# Side-chain requirements of a nanobody on a nucleotidyltransferase surface

The surface covered by the nanobody was a largely helical patch of a polymerase beta nucleotidyltransferase domain-containing protein, where aliphatic and aromatic side chains lay among charged and polar ones. All structures and outcomes described here were computed, and none was confirmed by experiment.

Target sequence: MHLSEECKKKIVDFLREKFKPKFIYLFGSFAKGEGREDSDIDLAIYTDEVIGPYDLFLAANLLSFEVKRDVQIVHLKDTTTVFAAQIVGTREVLYCEDEQQMAYYNIRALKDYAKLNEERKMILDAIERDGKIYG

Starting nanobody: QVKLEESGGGLVQAGGSLRLSCAASGSTFSIALMGWFRQAPGKEREFVADILWADNSTYYADSVKGRFTIYRDNYKNTVYLQMNSLKPEDTAVYYCNAIDLEGGTDYWGQGTQVTVSS

Residues were numbered sequentially along each chain, not by an antibody scheme. In the starting model, binder Ala32 and Leu33 of CDR1, Leu52 and Tyr59 of CDR2, and Ile99 of CDR3 gathered around target Ile107 and Leu110. Binder Asp50 and Asp55 formed salt bridges with target Lys111 and Arg91, respectively. Each mutant was made from, and compared with, the best design so far, termed the current lead.

## CDR2 around target Ile107

The p.Asp50Glu change was predicted to be unfavorable for binding. Binder Asp50 had rested against target Ile107 while pairing with Lys111, whereas the mutant could not be placed reliably. Since glutamate retains the charge but adds a methylene, the site probably suited the shorter reach of aspartate, which was kept.

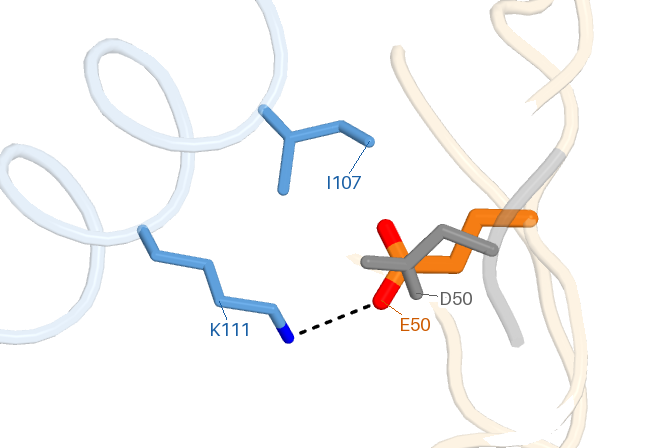
The p.Asp50Glu change, with the old side chain in gray, the new one in orange, and target Ile107 and Lys111 in blue. Dashes in these pictures mark polar contacts in a single prediction; some don't hold up in repeat predictions, and the text doesn't count them.

The p.Tyr59Leu mutant was expected to bind more tightly than the current lead. Tyrosine had contacted target Gln100, Tyr104 and Ile107; leucine gave up Gln100 and retained the more hydrophobic partners, which a compact aliphatic group may have fitted better. Elsewhere, binder Asp106 now lay near the similarly charged target Glu118. This mutant became the current lead.

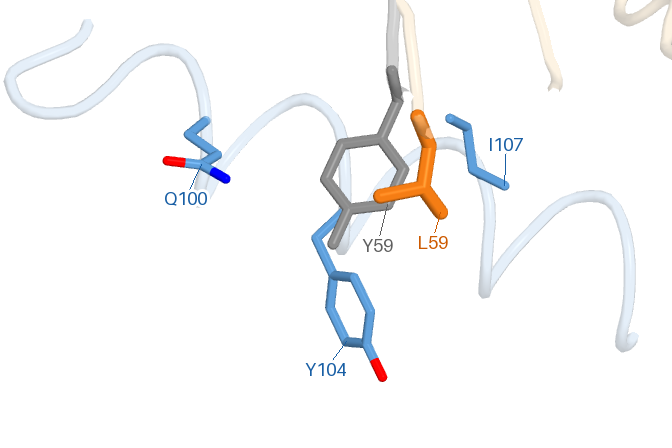
The p.Tyr59Leu change beside target Gln100, Tyr104 and Ile107.

## CDR3 around target Tyr113 and Ala114

In essence, p.Gly104Pro pushed predicted binding downward. The backbone of binder Gly104 had hydrogen-bonded to target Asn117, but proline lost that bond and only grazed target Lys121. Proline restricts the backbone and lacks an amide hydrogen, and either property could have disturbed the loop.

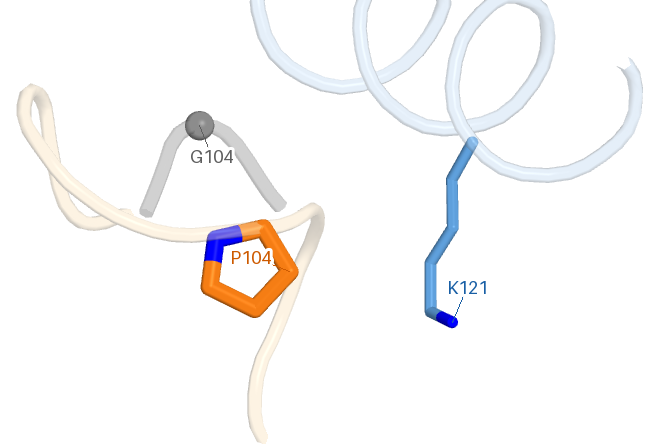
The p.Gly104Pro change near target Lys121, with the old binder laid onto the new pose.

For p.Leu101Phe, the computed effect on binding was strongly unfavorable. Binder Leu101 had nestled against target Ala85, Gly89 and Tyr113, with a backbone hydrogen bond to Tyr113. No dependable arrangement emerged with phenylalanine, suggesting that a rigid ring did not fit where leucine had.

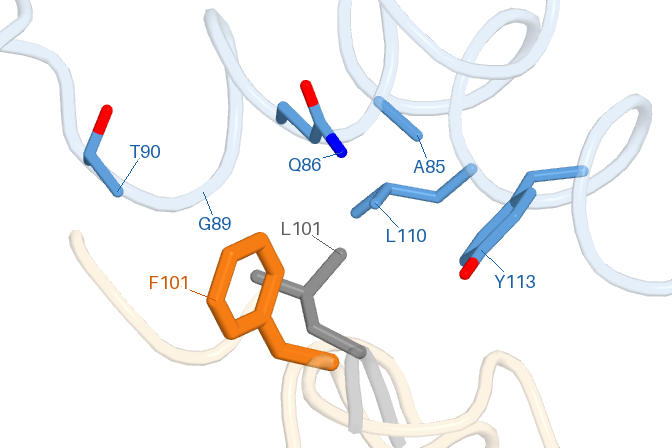
The p.Leu101Phe change among target Ala85, Gln86, Gly89, Thr90, Leu110 and Tyr113.

One would expect the p.Gly104Ile mutant to bind far more weakly than the current lead. Where glycine had supplied a backbone hydrogen bond to target Asn117, isoleucine left the whole placement uncertain. Like proline, a β-branched residue limits backbone conformation, which this part of CDR3 may have tolerated poorly.

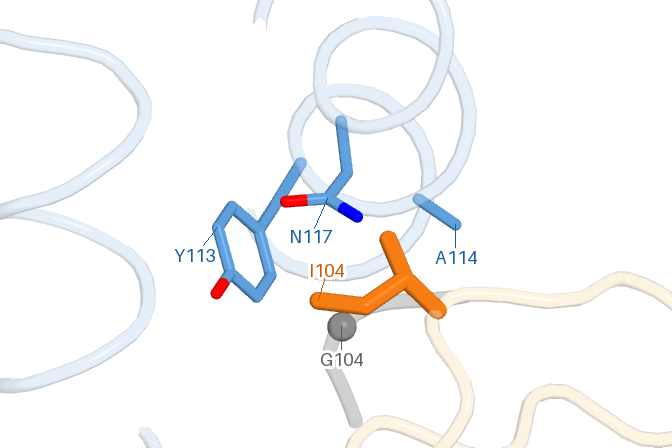
The p.Gly104Ile change beside target Tyr113, Ala114 and Asn117.

The p.Ile99Tyr change drove modelled binding sharply down. Binder Ile99 had lain against target Leu110, Lys111 and Ala114, and the mutant yielded no trustworthy complex. A long phenolic side chain was plausibly the wrong shape for such a close approach to the helix.

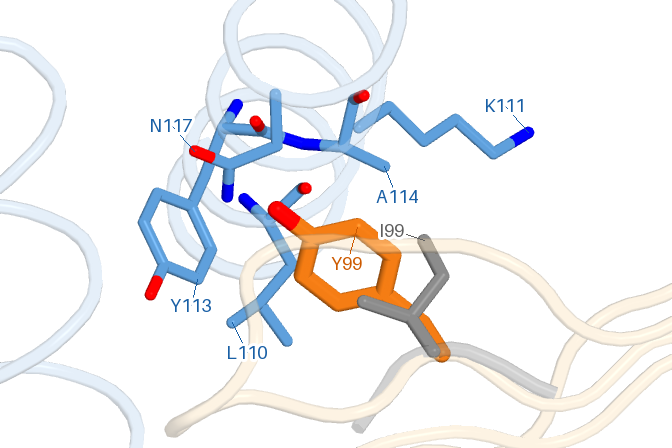
The p.Ile99Tyr mutant laid onto the earlier pose, with target Leu110, Lys111, Tyr113, Ala114 and Asn117.

The prediction for p.Leu101Tyr was highly unfavorable. Leucine's contacts with target Ala85, Gly89 and Tyr113 gave way to an unresolved binding mode. Together with the phenylalanine mutant, this pointed to aromatic bulk, more than the hydroxyl, as the likely difficulty.

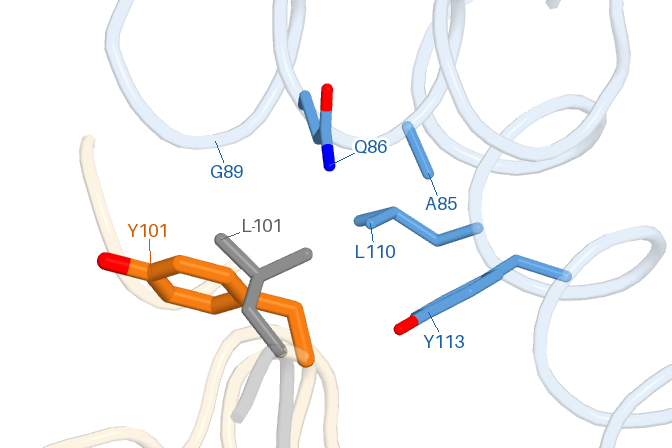
The p.Leu101Tyr change among target Ala85, Gln86, Gly89, Leu110 and Tyr113.

Compared with the current lead, p.Asp106Asn was expected to bind more tightly. Binder Asp106 had held a negative charge close to target Glu118, whereas asparagine lay against that glutamate and hydrogen-bonded to it. A neutral amide of similar size presumably relieved the repulsion while providing a donor. The change was carried forward alongside p.Tyr59Leu.

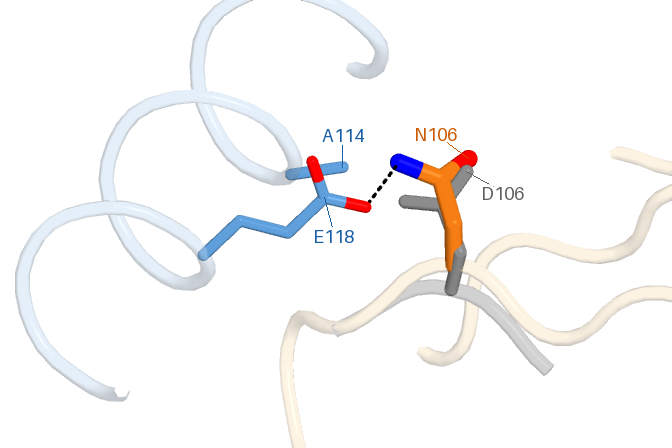
The binder's p.Asp106Asn change beside target Ala114 and Glu118.

With p.Ile99Gln, predicted binding fell steeply. In the current lead, binder Ile99 had contacted target Lys111 and Ala114, but the glutamine mutant could not be positioned with confidence. A flexible, polar side chain was probably a poor substitute for a compact hydrocarbon.

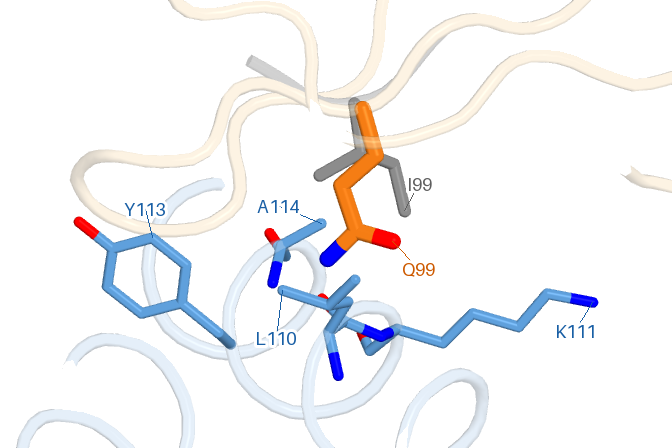
The p.Ile99Gln mutant laid onto the earlier pose, with target Leu110, Lys111, Tyr113 and Ala114.

## CDR1 and CDR2 from target Arg91 to Lys111

The p.Leu33Glu change in CDR1 was computed to be very unfavorable. Leucine had covered target Ile107, Leu110 and Lys111; glutamate kept Leu110 and formed a salt bridge with Lys111, but lost Ile107. Binder Asn97 gained a hydrogen bond to target Lys111, binder Leu101 reached target Gln86, and binder Glu102 made a backbone hydrogen bond with target Tyr113. Meanwhile, binder Gly104 lost its bond to target Asn117, and binder Asn106 its packing against target Glu118. The new interactions apparently could not repay these losses and the cost of bringing a charge into hydrophobic surroundings.

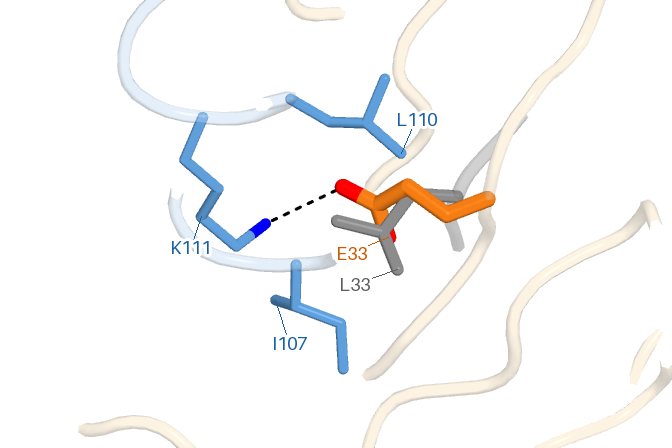
The p.Leu33Glu change against target Ile107, Leu110 and Lys111.

Much weaker binding than that of the current lead was expected of p.Leu52Trp. Binder Leu52, in CDR2, had sat against target Asn106 and Ile107, and no convincing complex was obtained with tryptophan. The indole may simply have been too large for the space.

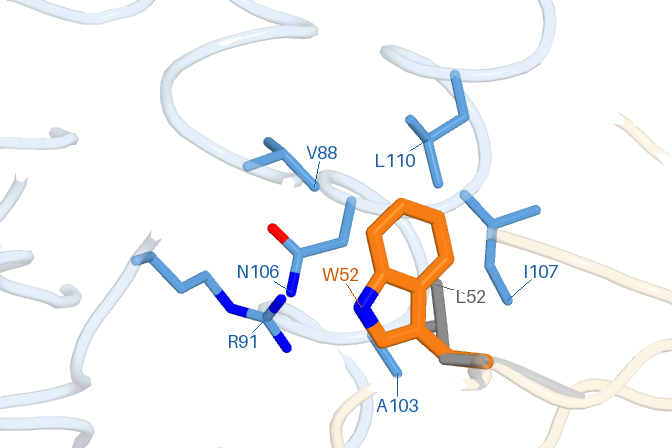
The p.Leu52Trp mutant laid onto the earlier pose, with target residues including Ala103, Asn106, Ile107 and Leu110.

The p.Ala54Asp change sent computed binding far downward. Binder Ala54 had only brushed target Arg91, and although aspartate might seem a natural partner for arginine, the mutant had no well-defined placement. The contacts did not explain the loss, though an added charge beside binder Asp55 might have disturbed the existing salt bridge.

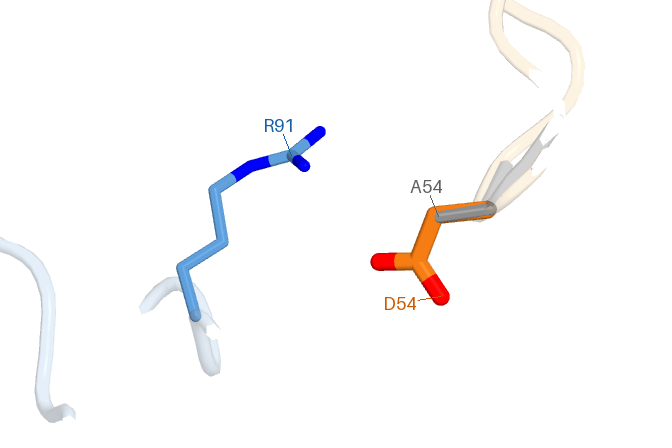
The p.Ala54Asp mutant laid onto the earlier pose, near target Arg91.

For p.Ser57Leu, the predicted effect was favorable. Binder Ser57 had scarcely reached target Ala103, whereas leucine settled against both Ala103 and Glu99 of the target. Binder Leu52 also gained contact with target Ala103, while binder Leu101 lost target Ala85. The larger nonpolar side chain probably filled space that serine had left open, and the change joined the current lead.

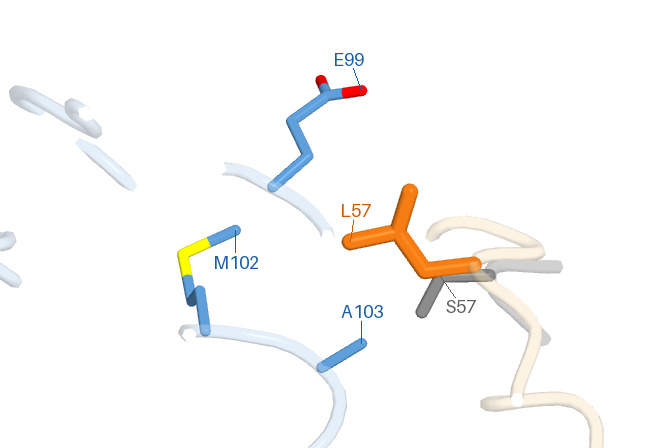
The p.Ser57Leu change beside target Glu99, Met102 and Ala103.

## CDR3 from target Leu110 to Lys121

One would expect p.Ile99Met to bind much more weakly than the current lead. Isoleucine had contacted target Lys111 and Ala114; methionine kept Ala114 but exchanged Lys111 for Leu110 and Tyr113. Binder Leu33 and Leu101 also regained target Leu110 and Ala85, respectively, so the contacts alone did not explain so large a decline. Taken with tyrosine and glutamine, the result suggested that isoleucine's branched shape mattered as well as its hydrophobicity.

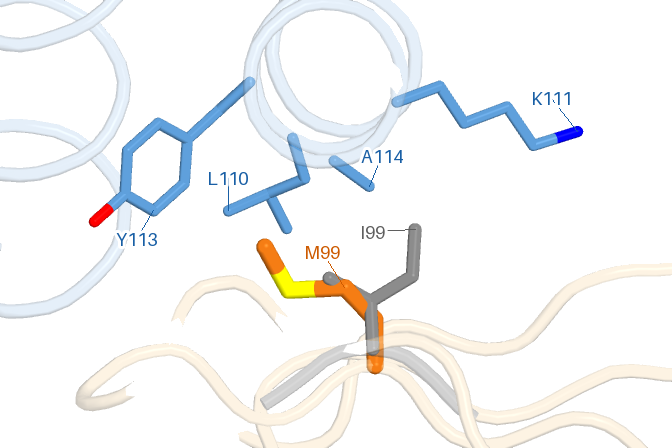
The p.Ile99Met change among target Leu110, Lys111, Tyr113 and Ala114.

The p.Gly104Glu change moved predicted binding essentially nowhere. In the current lead, binder Gly104 only skimmed target Tyr113, Ala114 and Asn117, whereas glutamate lay along target Lys121 and formed a salt bridge with it. Binder Ile99 gained target Leu110, and binder Leu101 and Thr105 gained packing against target Tyr113. Glutamate may have constrained the loop less than proline or isoleucine, although those were tested in an earlier lead, and a peripheral salt bridge often yields little. The change was not retained.

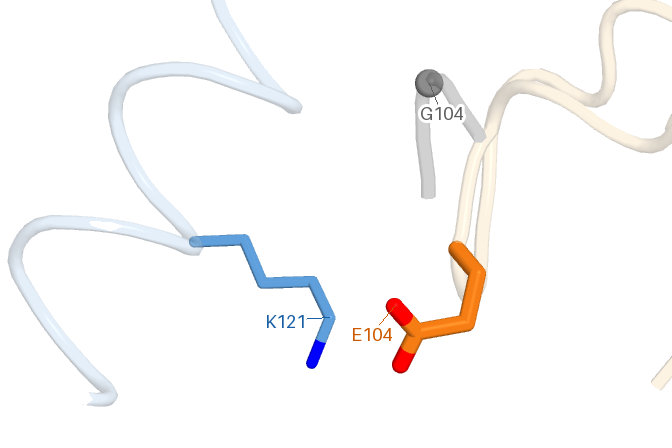
The p.Gly104Glu change near target Lys121, with the old binder laid onto the new pose.

## The interface as a whole

The best design was p.Ser57Leu + p.Tyr59Leu + p.Asp106Asn, which was predicted to bind far better than the starting nanobody. Its interface, modelled with moderate confidence, also included a backbone hydrogen bond between binder Thr58 and target Gln100.

Final nanobody: QVKLEESGGGLVQAGGSLRLSCAASGSTFSIALMGWFRQAPGKEREFVADILWADNLTLYADSVKGRFTIYRDNYKNTVYLQMNSLKPEDTAVYYCNAIDLEGGTNYWGQGTQVTVSS

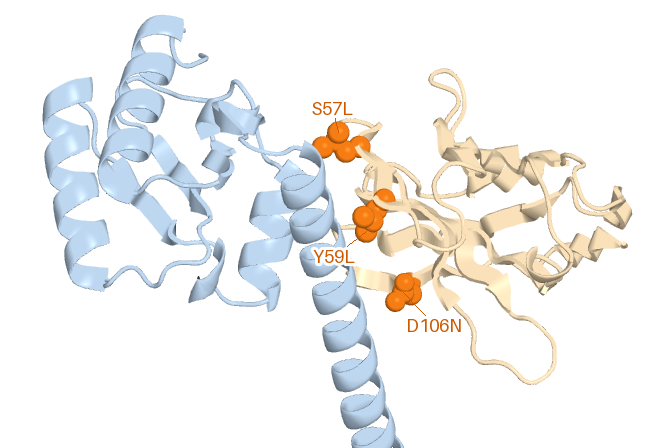
The final complex, with the target in pale blue, the binder in pale orange, and the side chains that differ from the start as orange spheres.

The predictions favored branched aliphatic side chains across this surface: binder Leu33, Leu52 and Leu59 around target Ile107, binder Leu57 at target Ala103, binder Ile99 at target Lys111 and Ala114, and binder Leu101 at target Gln86 and Gly89. Among polar residues, they favored the short binder Asp50 opposite target Lys111 and a neutral donor, binder Asn106, opposite target Glu118. Binder Asp55 remained paired with target Arg91 but was never varied.

On the binder, the predictions argued against aromatic rings at positions 52, 99 and 101, flexible replacements for Ile99, acids at 33, 54 and 106, and proline or isoleucine at 104. A new salt bridge did not by itself improve predicted binding; close hydrophobic fit and the avoidance of like charges appeared to matter more.